# Side chains at an antibody's interface with SarZ

An exposed isoleucine sits among lysines on a helix of SarZ, an HTH-type transcriptional regulator. What should an antibody offer a surface so oily in one spot and so charged nearby?

The target: MKELLYLKDRQLKDLIEKLFISYRETFADSKKILDKYSIGLAHQKVIHLLSMYEGISISNLLKKLKVTKQSLNRVLKDLIKLDIIFFKKDDQDTRVKHIFLNEKGKKIFNEIFEKQKKRIYNALLDSSSDEVINFDKVLKKIING

The starting antibody Fv: VH: QVQLQESGPGLVKPSETLSLTCTVSGFSIDDDQWHWVRQAPGKGLEWLGVINPFEDTNYNTPFTSRLTISVDTSKNQFSLKLSSVTAADTAVYYCARLFSGSFDHWGQGTLVTVSS VL: EIVLTQSPDFQSVTPKEKVTITCRASQSVGYFLHWYQQKPDQSPKLLIKHASKLESGIPSRFSGSGSGTDFTLTINSLEAEDAATYYCQQSEEMPYTFGQGTKLEIK

A model of the two together, with the target as the first chain:
Amino acid sequence: MKELLYLKDRQLKDLIEKLFISYRETFADSKKILDKYSIGLAHQKVIHLLSMYEGISISNLLKKLKVTKQSLNRVLKDLIKLDIIFFKKDDQDTRVKHIFLNEKGKKIFNEIFEKQKKRIYNALLDSSSDEVINFDKVLKKIING
Amino acid sequence: QVQLQESGPGLVKPSETLSLTCTVSGFSIDDDQWHWVRQAPGKGLEWLGVINPFEDTNYNTPFTSRLTISVDTSKNQFSLKLSSVTAADTAVYYCARLFSGSFDHWGQGTLVTVSS
Amino acid sequence: EIVLTQSPDFQSVTPKEKVTITCRASQSVGYFLHWYQQKPDQSPKLLIKHASKLESGIPSRFSGSGSGTDFTLTINSLEAEDAATYYCQQSEEMPYTFGQGTKLEIK
């Protein structure tokens, strides 16, 4: 059986490059907002995940980010200082803390999302339904790999 | 029921250290941001500083060299120390909880007079 | 630091009238502006948060509006217990700051 052309080393290297460039471009869209609040990409990732998973525990947030506890705590300290997040102890186990966005955090997330949304929305709008469906399927296989 | 209660000496001599404690009930002190605010007689409100759940502090600019805010989680208390006081430091001192930018709970306030 | 300037400093008002107090910020605070009521010998009491959101337990005659640099506290149909000093406070950035206060008295 012949190897498919998109499984050649050249094409795989090209795909990896496209993933890095896509990441760079979508995160570059938010740079002015991040600079306004004196926060970085690590903060933006936390804000994004808190927008998607309201009340996520610190331990589950660590699992999603795959960073050290010390690294996450540094980011959380900055976000607390800026009044972007708040904690609430778990009702059943007071050693577990849940993390939420404050109103300022929600506002900042919306500002960031509106900048990033434009690029993603235009790309999907300019694509067929089959292209979007198949892109999502392949992306999930890469993520779950 | 959330309650904040200030305690400490009401009279402090010039050049000495003003020391106050806020006792918190109804919340765990290591979950929230805890602030000190003061009000000189007949004057407006002045923000002094904050201690957060990471025990990091931020102080208003005029106080950065004289102010220390600390926490004692075993007693559910946080404290203020203001060194080198003068008559200008005579005020009612409030402890307060900040949530999402606003001070939703306040202590009753305690008057501290700086006088020889 | 962000300076908040209230207007007026003092107002003597008749019951049942509408009262308007303004707060102007020296730079934009978005909607991170809050209003407090303080009666003599009492602690401040939160009335309005985030420019326009009424705090639980506060009468509906109180309302807030504005964003950016210009904010307004309105008391529709003033009552005798509303005689107090009112403060605005910003939380856009540290140091947090308060307006100088507006004292309302009842005629």
């Amino acid at each position: 059986m012949k190897e498919l052309l998109y499984l050649k080393d050249r094409q795989l290297k090209d795909l990896i490059e496209k993933l890095f460039i896509s990441y760079r471009e979508t995160f570059a869209d938010s740079k002015k907002i991040l600079d306004k609040y004196s926060i970085g990409l690590a903060h933006q990732k936390v804000i994004h995940l808190l927008s998607m998973y309201e009340g996520i525990s610190i331990s589950n947030l660590l699992k999603k980010l795959k960073v050290t506890k010390q690294s996450l705590n540094r980011v959380l300290k900055d976000l607390i200082k800026l009044d972007i997040i708040f904690f609430k102890k778990d009702d059943q186990d007071t050693r577990v803390k849940h993390i939420f966005l404050n109103e300022k955090g929600k506002k900042i997330f919306n500002e960031i999302f509106e900048k990033q949304k434009k690029r993603i929305y235009n790309a999907l709008l300019d694509s067929s339904s089959d292209e979007v469906i198949n892109f999502d399927k392949v992306l999930k296989k890469i993520i779950n790999g | 029921q959330v309650q904040l209660q200030e305690s400490g000496p009401g009279l402090v001599k010039p050049s000495e250290t003003l020391s106050l404690t806020c006792t918190v009930s109804g919340f765990s002190i290591d979950d929230d941001q805890w602030h000190w605010v003061r009000q000189a007689p007949g004057k407006g409100l002045e923000w002094l500083g904050v201690i957060n759940p990471f025990e990091d502090t931020n102080y208003n600019t005029p106080f950065t060299s004289r102010l220390t805010i600390s926490v004692d989680t075993s007693k559910n208390q946080f404290s203020l120390k203001l060194s080198s006081v003068t008559a200008a430091d005579t005020a009612v001192y409030y402890c307060a909880r900040l949530f999402s930018g606003s001070f939703d709970h306040w202590g009753q306030g305690t008057l501290v007079t700086v006088s020889s | 630091e962000i300076v908040l300037t209230q207007s007026p400093d003092f107002q003597s008002v008749t019951p049942k009238e509408k009262v308007t107090i303004t707060c102007r910020a020296s730079q934009s605070v978005g909607y991170f502006l809050h209003w407090y009521q303080q009666k003599p010998d009492q602690s401040p009491k939160l009335l309005i948060k985030h420019a326009s959101k009424l705090e639980s337990g506060i009468p509906s005659r109180f309302s807030g509006s504005g964003s950016g640099t210009d904010f307004t506290l309105t008391i529709n149909s003033l009552e005798a217990e509303d005689a107090a000093t009112y403060y605005c406070q910003q939380s856009e950035e540290m140091p947090y700051t308060f307006g100088q206060g507006t004292k309302l008295e009842i005629k």

Every structure and change in binding here comes from prediction, not measurement. Antibody residues carry H: (heavy) or L: (light) and are numbered sequentially along each chain, while target residues have no prefix. Each variant is built on, and compared with, the best design so far, the incumbent.

## 1. H:D31Y and H:Q33H

In CDR-H1, H:D31 lies against K89 and forms a salt bridge with K97, while H:Q33 touches that isoleucine, I80. What happens with tyrosine and histidine in their places?

Computed binding goes down sharply, and no reliable pose emerges. Losing the salt bridge is a plausible cause, but the two replacements cannot be judged separately.

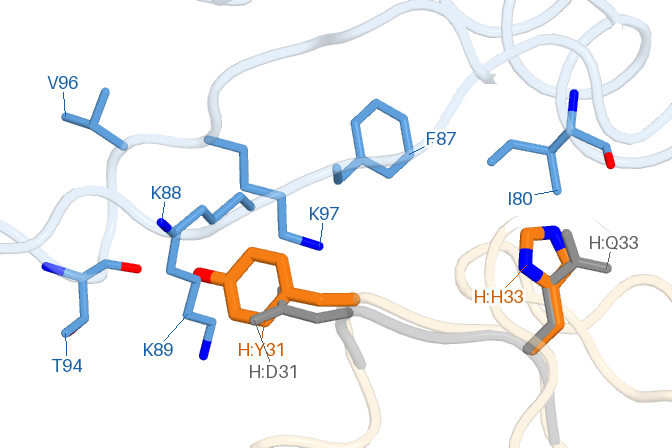
H:D31Y and H:Q33H are overlaid on the incumbent's pose near I80, K89 and K97, with old side chains gray, new ones orange and target residues blue. The close-ups each come from a single predicted structure, whose polar contacts are dashed; the text goes by what most predictions agree on, which may be fewer bonds.

## 2. H:D56V and H:N58Y

In CDR-H2, H:D56 grazes K77 and H:N58 rests on K81. Would valine and tyrosine suit these lysines?

The pair is expected to hurt badly, and the antibody's placement becomes uncertain. Removing an acid or adding bulk could each be responsible.

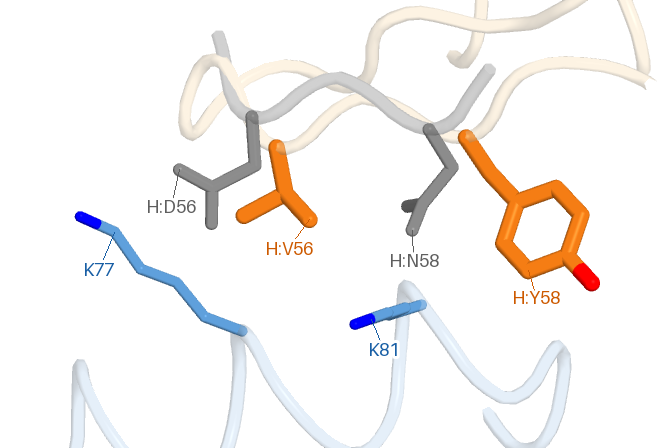
H:D56V and H:N58Y appear beside K77 and K81.

## 3. L:E92L

L:E92 in CDR-L3 hydrogen-bonds to K104 through its own backbone. Can leucine do the same job?

The predicted effect is strongly negative, with no dependable structure to inspect. Leucine has the same backbone atoms, so the glutamate's charge or polarity probably matters near this lysine.

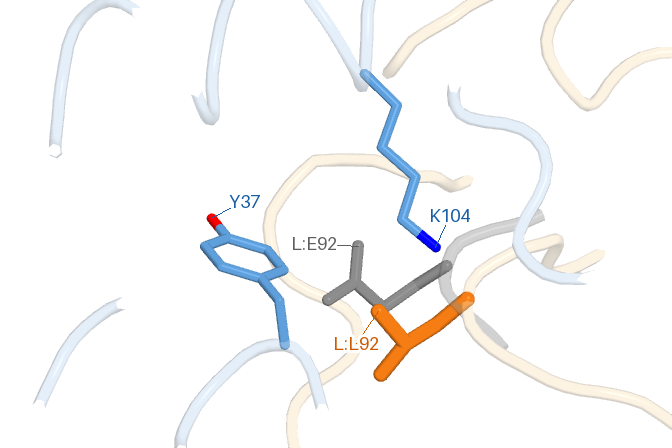
L:E92L is shown with Y37 and K104.

## 4. H:F54Q

The ring of H:F54 in CDR-H2 nestles among N73, L76, K77, I80 and F87. How does glutamine fare there?

Computed binding goes far down. The pose is unresolved, but a flexible amide seems a poor substitute for a broad ring on this largely nonpolar patch.

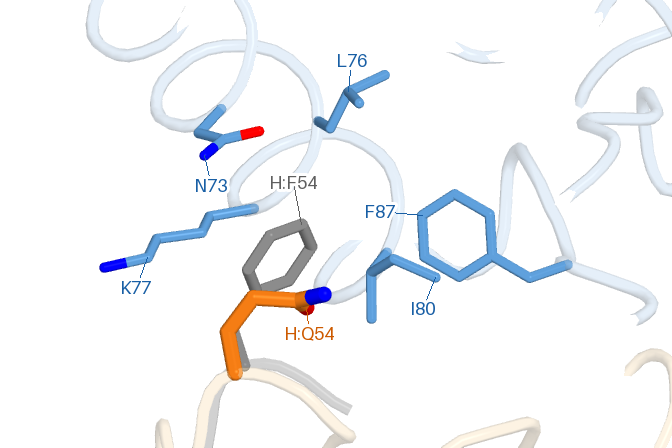
H:F54Q is overlaid on the incumbent's pose among N73, L76, K77, I80 and F87.

## 5. H:N52D

Nearby, H:N52 leans on I80. What if it becomes aspartate, similar in shape but charged?

This replacement is expected to hurt. Its contacts cannot be assigned with confidence, though holding a charge against isoleucine would likely carry a cost in lost hydration.

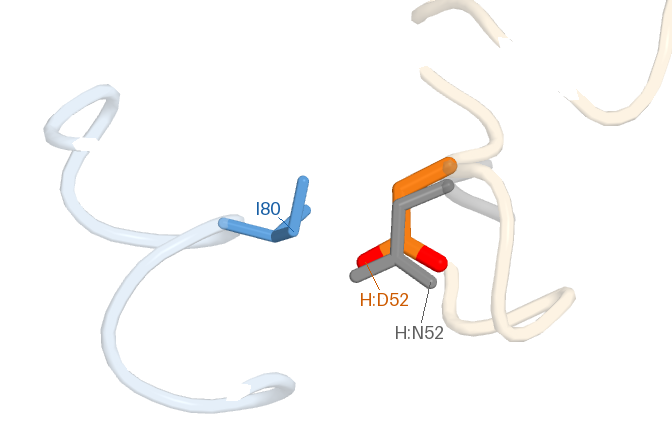
H:N52D is drawn next to I80.

## 6. L:H50Y

L:H50 in CDR-L2 sits against E103. What does the larger ring of tyrosine do?

It has a large negative predicted effect and leaves no trustworthy pose. Histidine may simply fit beside this glutamate better, in size or polarity.

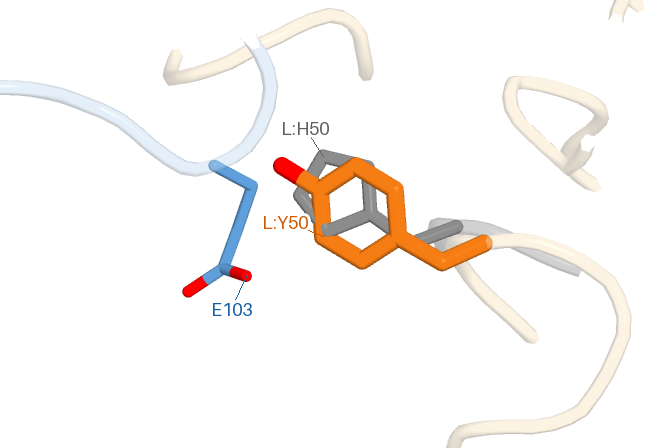
L:H50Y appears with E103.

## 7. H:S100D

In CDR-H3, H:S100 touches N102 and hydrogen-bonds to the backbone of E103. How is an aspartate received?

Computed binding goes up, making this variant the incumbent. H:D100 keeps both interactions and also presses against E103. A carboxylate may accept the backbone hydrogen bond well enough to outweigh the like charges of nearby D83 and E103.

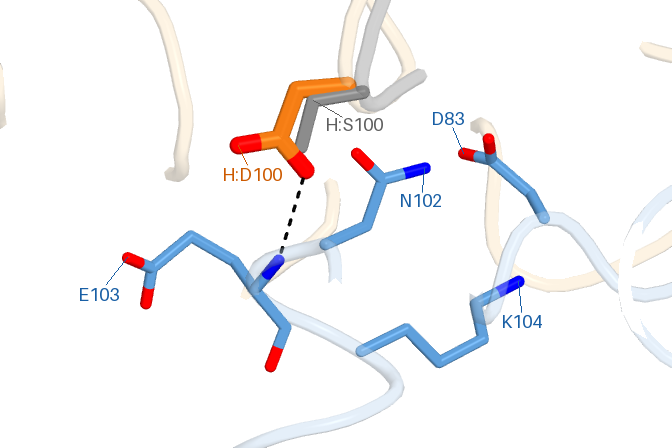
H:S100D is shown among D83, N102, E103 and K104.

## 8. L:G30S and L:M94L

L:G30 in CDR-L1 makes no consistent target contact, and L:M94 in CDR-L3 only brushes K81. What comes of serine and leucine at these edges?

Together they are expected to help, and both are carried forward. L:L94 settles against K81, while L:S30 just reaches K107. Better packing or a less flexible loop might explain the gain, but neither replacement is tested alone.

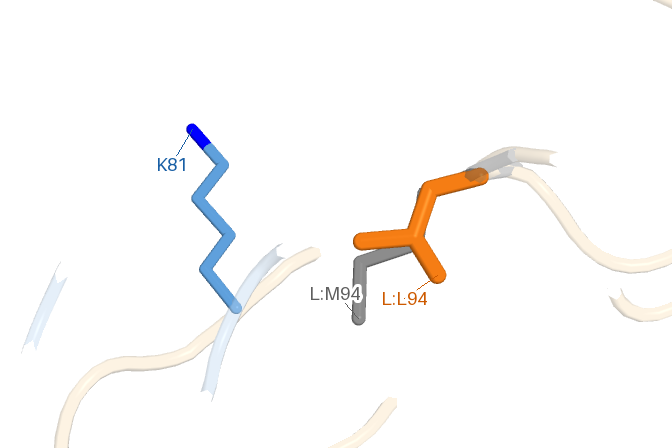
L:M94L is drawn beside K81.

## 9. H:D100R

H:D100 contacts N102 and E103, bonding to the latter's backbone close to its negative charge. What if arginine reverses the charge on the antibody's side?

The predicted effect is heavily negative. H:R100 forms a salt bridge with E103 and touches F86 and N102, but it approaches the positive K106 and gives up the backbone bond. Hydrogen bonds from H:Q33 to D83 and L:Y31 to E103 also vanish. The long side chain apparently disturbs more than its salt bridge repays.

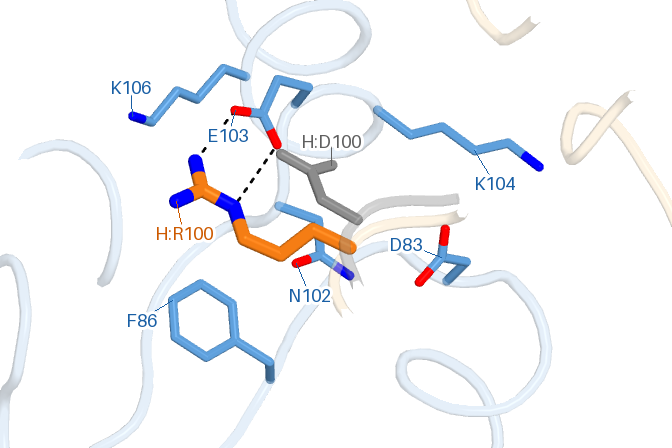
H:D100R appears with D83, F86, N102, E103 and K106.

## 10. H:D100L

Would uncharged leucine serve where H:D100 meets N102 and the E103 backbone?

Computed binding goes down steeply, without a settled pose. Leucine's side chain cannot hydrogen-bond, and the residues tried here suggest a preference for a short hydrogen-bond acceptor.

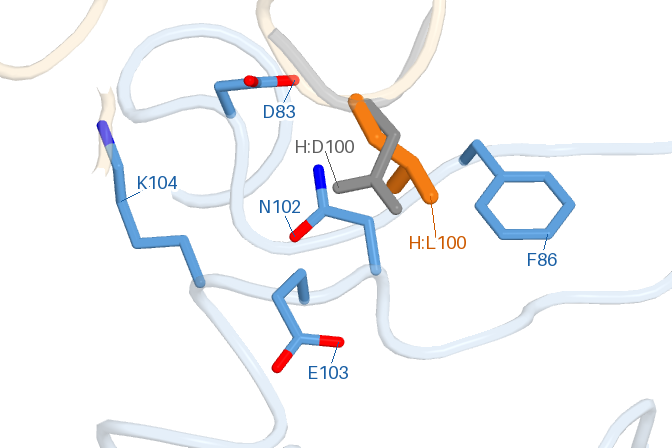
H:D100L is overlaid on the incumbent's pose near N102 and E103.

## 11. L:S30M

L:S30 scarcely reaches K107. What does the extra length of methionine bring?

It is expected to hurt. L:M30 does lie against K107, but the distant salt bridge between H:D31 and K97 is lost, perhaps because the antibody shifts as a whole.

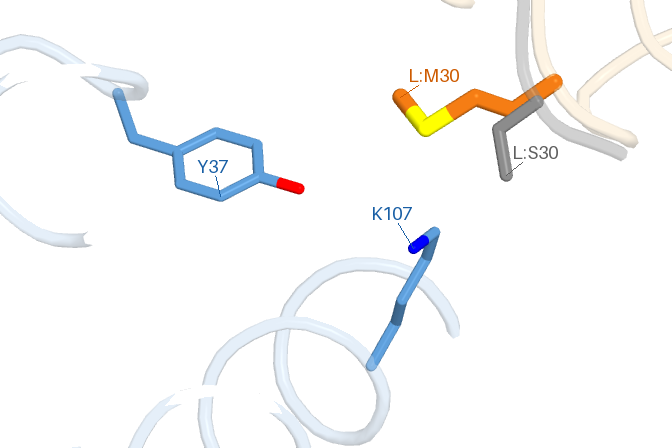
L:S30M is shown with Y37 and K107.

## 12. H:P53Y

H:P53 in CDR-H2 rests on I80 and F87 in the incumbent. How does tyrosine suit those nonpolar neighbours?

The predicted effect is negative. H:Y53 keeps F87 but trades I80 for K97, and H:Q33 loses its hydrogen bond to D83. Compact, rigid proline probably holds this loop in a better shape.

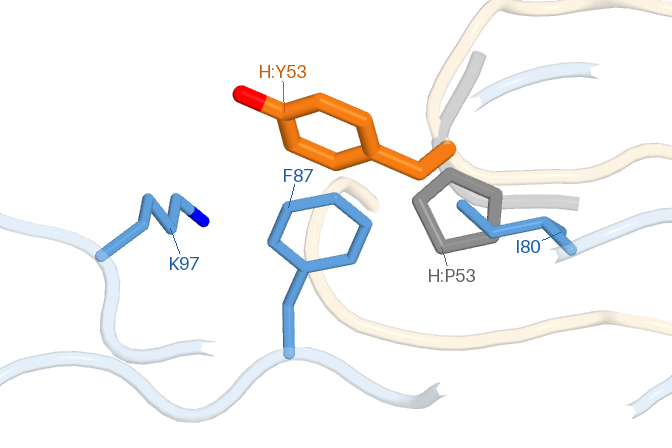
H:P53Y is drawn among I80, F87 and K97.

## 13. H:G101N

H:G101 in CDR-H3 uses its backbone to hydrogen-bond to D83. What follows when asparagine supplies a side chain?

Computed binding goes up, and the replacement joins the incumbent. H:N101 hydrogen-bonds to D83 and to the backbones of D83 and K104. Meanwhile H:D31 gains contact with F87 and K88, and H:D100 gives up its packing on N102 and E103 along with its closeness to the latter's charge. An amide, able both to donate and to accept hydrogen bonds, seems well matched to this polar spot.

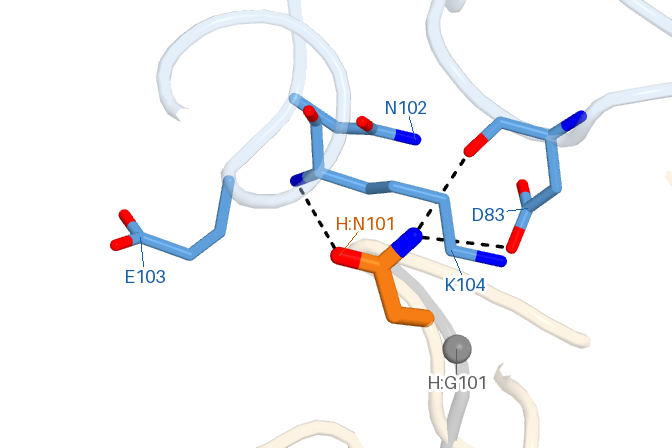
H:G101N appears among D83, N102, E103 and K104.

## 14. H:N58D

H:N58 now only skims K81. Does an acid opposite this lysine make a difference?

Computed binding is essentially unchanged, so the incumbent stays. H:D58 forms a salt bridge with K81, but H:D31 loses contact with F87 and K88, and these changes may cancel.

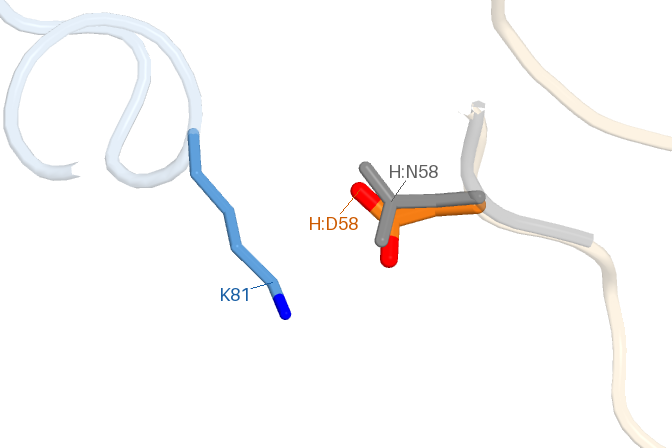
H:N58D is shown beside K81.

## 15. L:F32H

L:F32 in CDR-L1 lies across E103, K104 and K107. Can histidine's ring stand in?

The swap is expected to hurt. Of those partners L:H32 retains only K104. Although H:N101 gains packing there, L:Y31 loses a hydrogen bond to E103, and CDR-H1 sheds contacts with K89 and K97. Phenylalanine likely covers the hydrocarbon stems of these charged residues better.

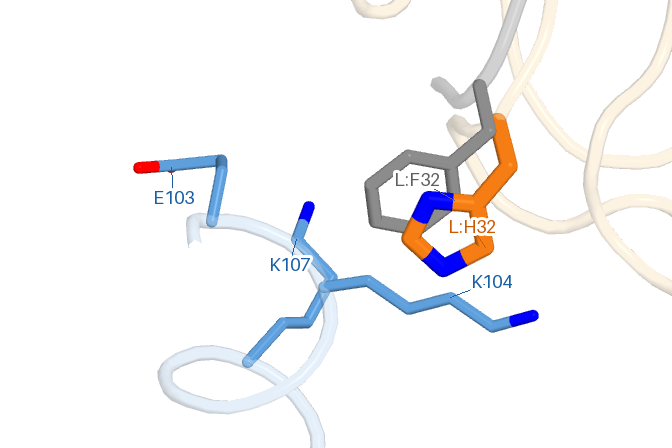
L:F32H is drawn with E103, K104 and K107.

## 16. L:Y31I

Next door, L:Y31 touches E103 and K107 and hydrogen-bonds to the former. What happens with isoleucine?

The predicted effect is about neutral, and tyrosine is retained. L:I31 makes only glancing contact with either residue, and H:S28 no longer rests on K89. The contacts do not explain why so little changes.

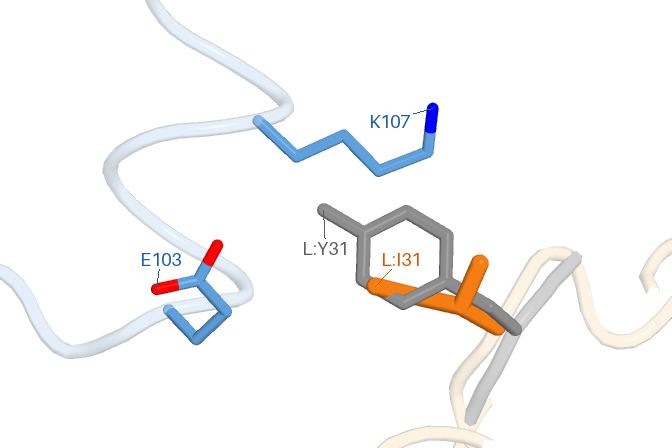
L:Y31I appears beside E103 and K107.

## 17. H:F54V

H:F54 still spans N73, L76, K77, I80 and F87. Is valine, smaller but also nonpolar, a match for this patch?

Computed binding goes down by a wide margin. H:V54 reaches only K77, and while H:D56 picks up K81, CDR-H1 loses contacts with K88, K89 and K97. Taken with the glutamine result, this suggests that the patch needs breadth as well as oiliness.

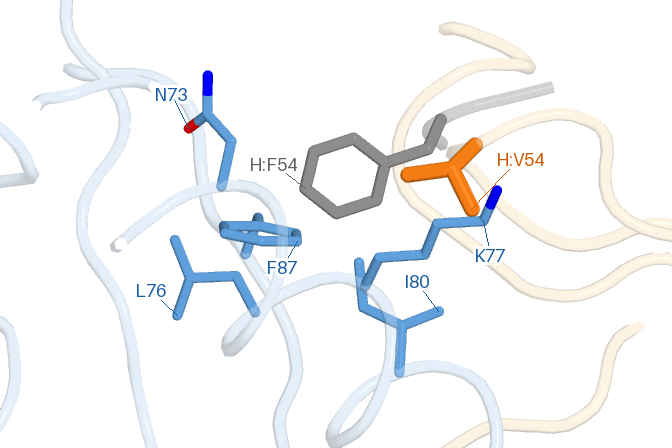
H:F54V is shown among N73, L76, K77, I80 and F87.

## What does SarZ want from a binder?

The best design carries H:S100D, H:G101N, L:G30S and L:M94L, and its predicted binding is far better than that of the start.

Its sequence: VH: QVQLQESGPGLVKPSETLSLTCTVSGFSIDDDQWHWVRQAPGKGLEWLGVINPFEDTNYNTPFTSRLTISVDTSKNQFSLKLSSVTAADTAVYYCARLFDNSFDHWGQGTLVTVSS VL: EIVLTQSPDFQSVTPKEKVTITCRASQSVSYFLHWYQQKPDQSPKLLIKHASKLESGIPSRFSGSGSGTDFTLTINSLEAEDAATYYCQQSEELPYTFGQGTKLEIK

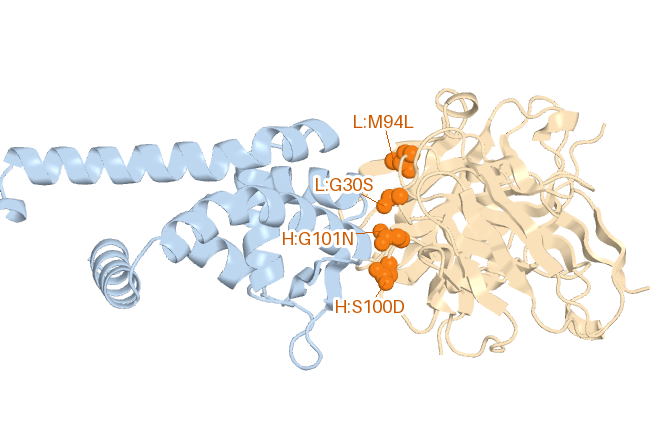
The whole final complex shows SarZ in pale blue and the antibody in pale orange, with side chains that differ from the start as orange spheres.

The predictions favor a broad, nonpolar ring at H:54 over L76, I80 and F87, supported by proline at H:53 and a neutral amide at H:52. Around D83, E103 and K104, they favor short polar side chains that bond to the target's backbone: aspartate at H:100 and asparagine at H:101.

On the light chain, they prefer phenylalanine at L:32, histidine at L:50 and glutamate at L:92, with L:S30 and L:L94 supported as a pair. The acids H:D30 and H:D31 meet K89 and K97 in the model, though neither is tested alone. L:31 tolerates isoleucine, and H:58 aspartate.

They argue against shrinking H:F54, adding bulk at H:53, L:50 or L:30 beyond serine, and placing a long or oily residue at H:100. A new salt bridge offers no predicted gain here when existing contacts are lost along the way.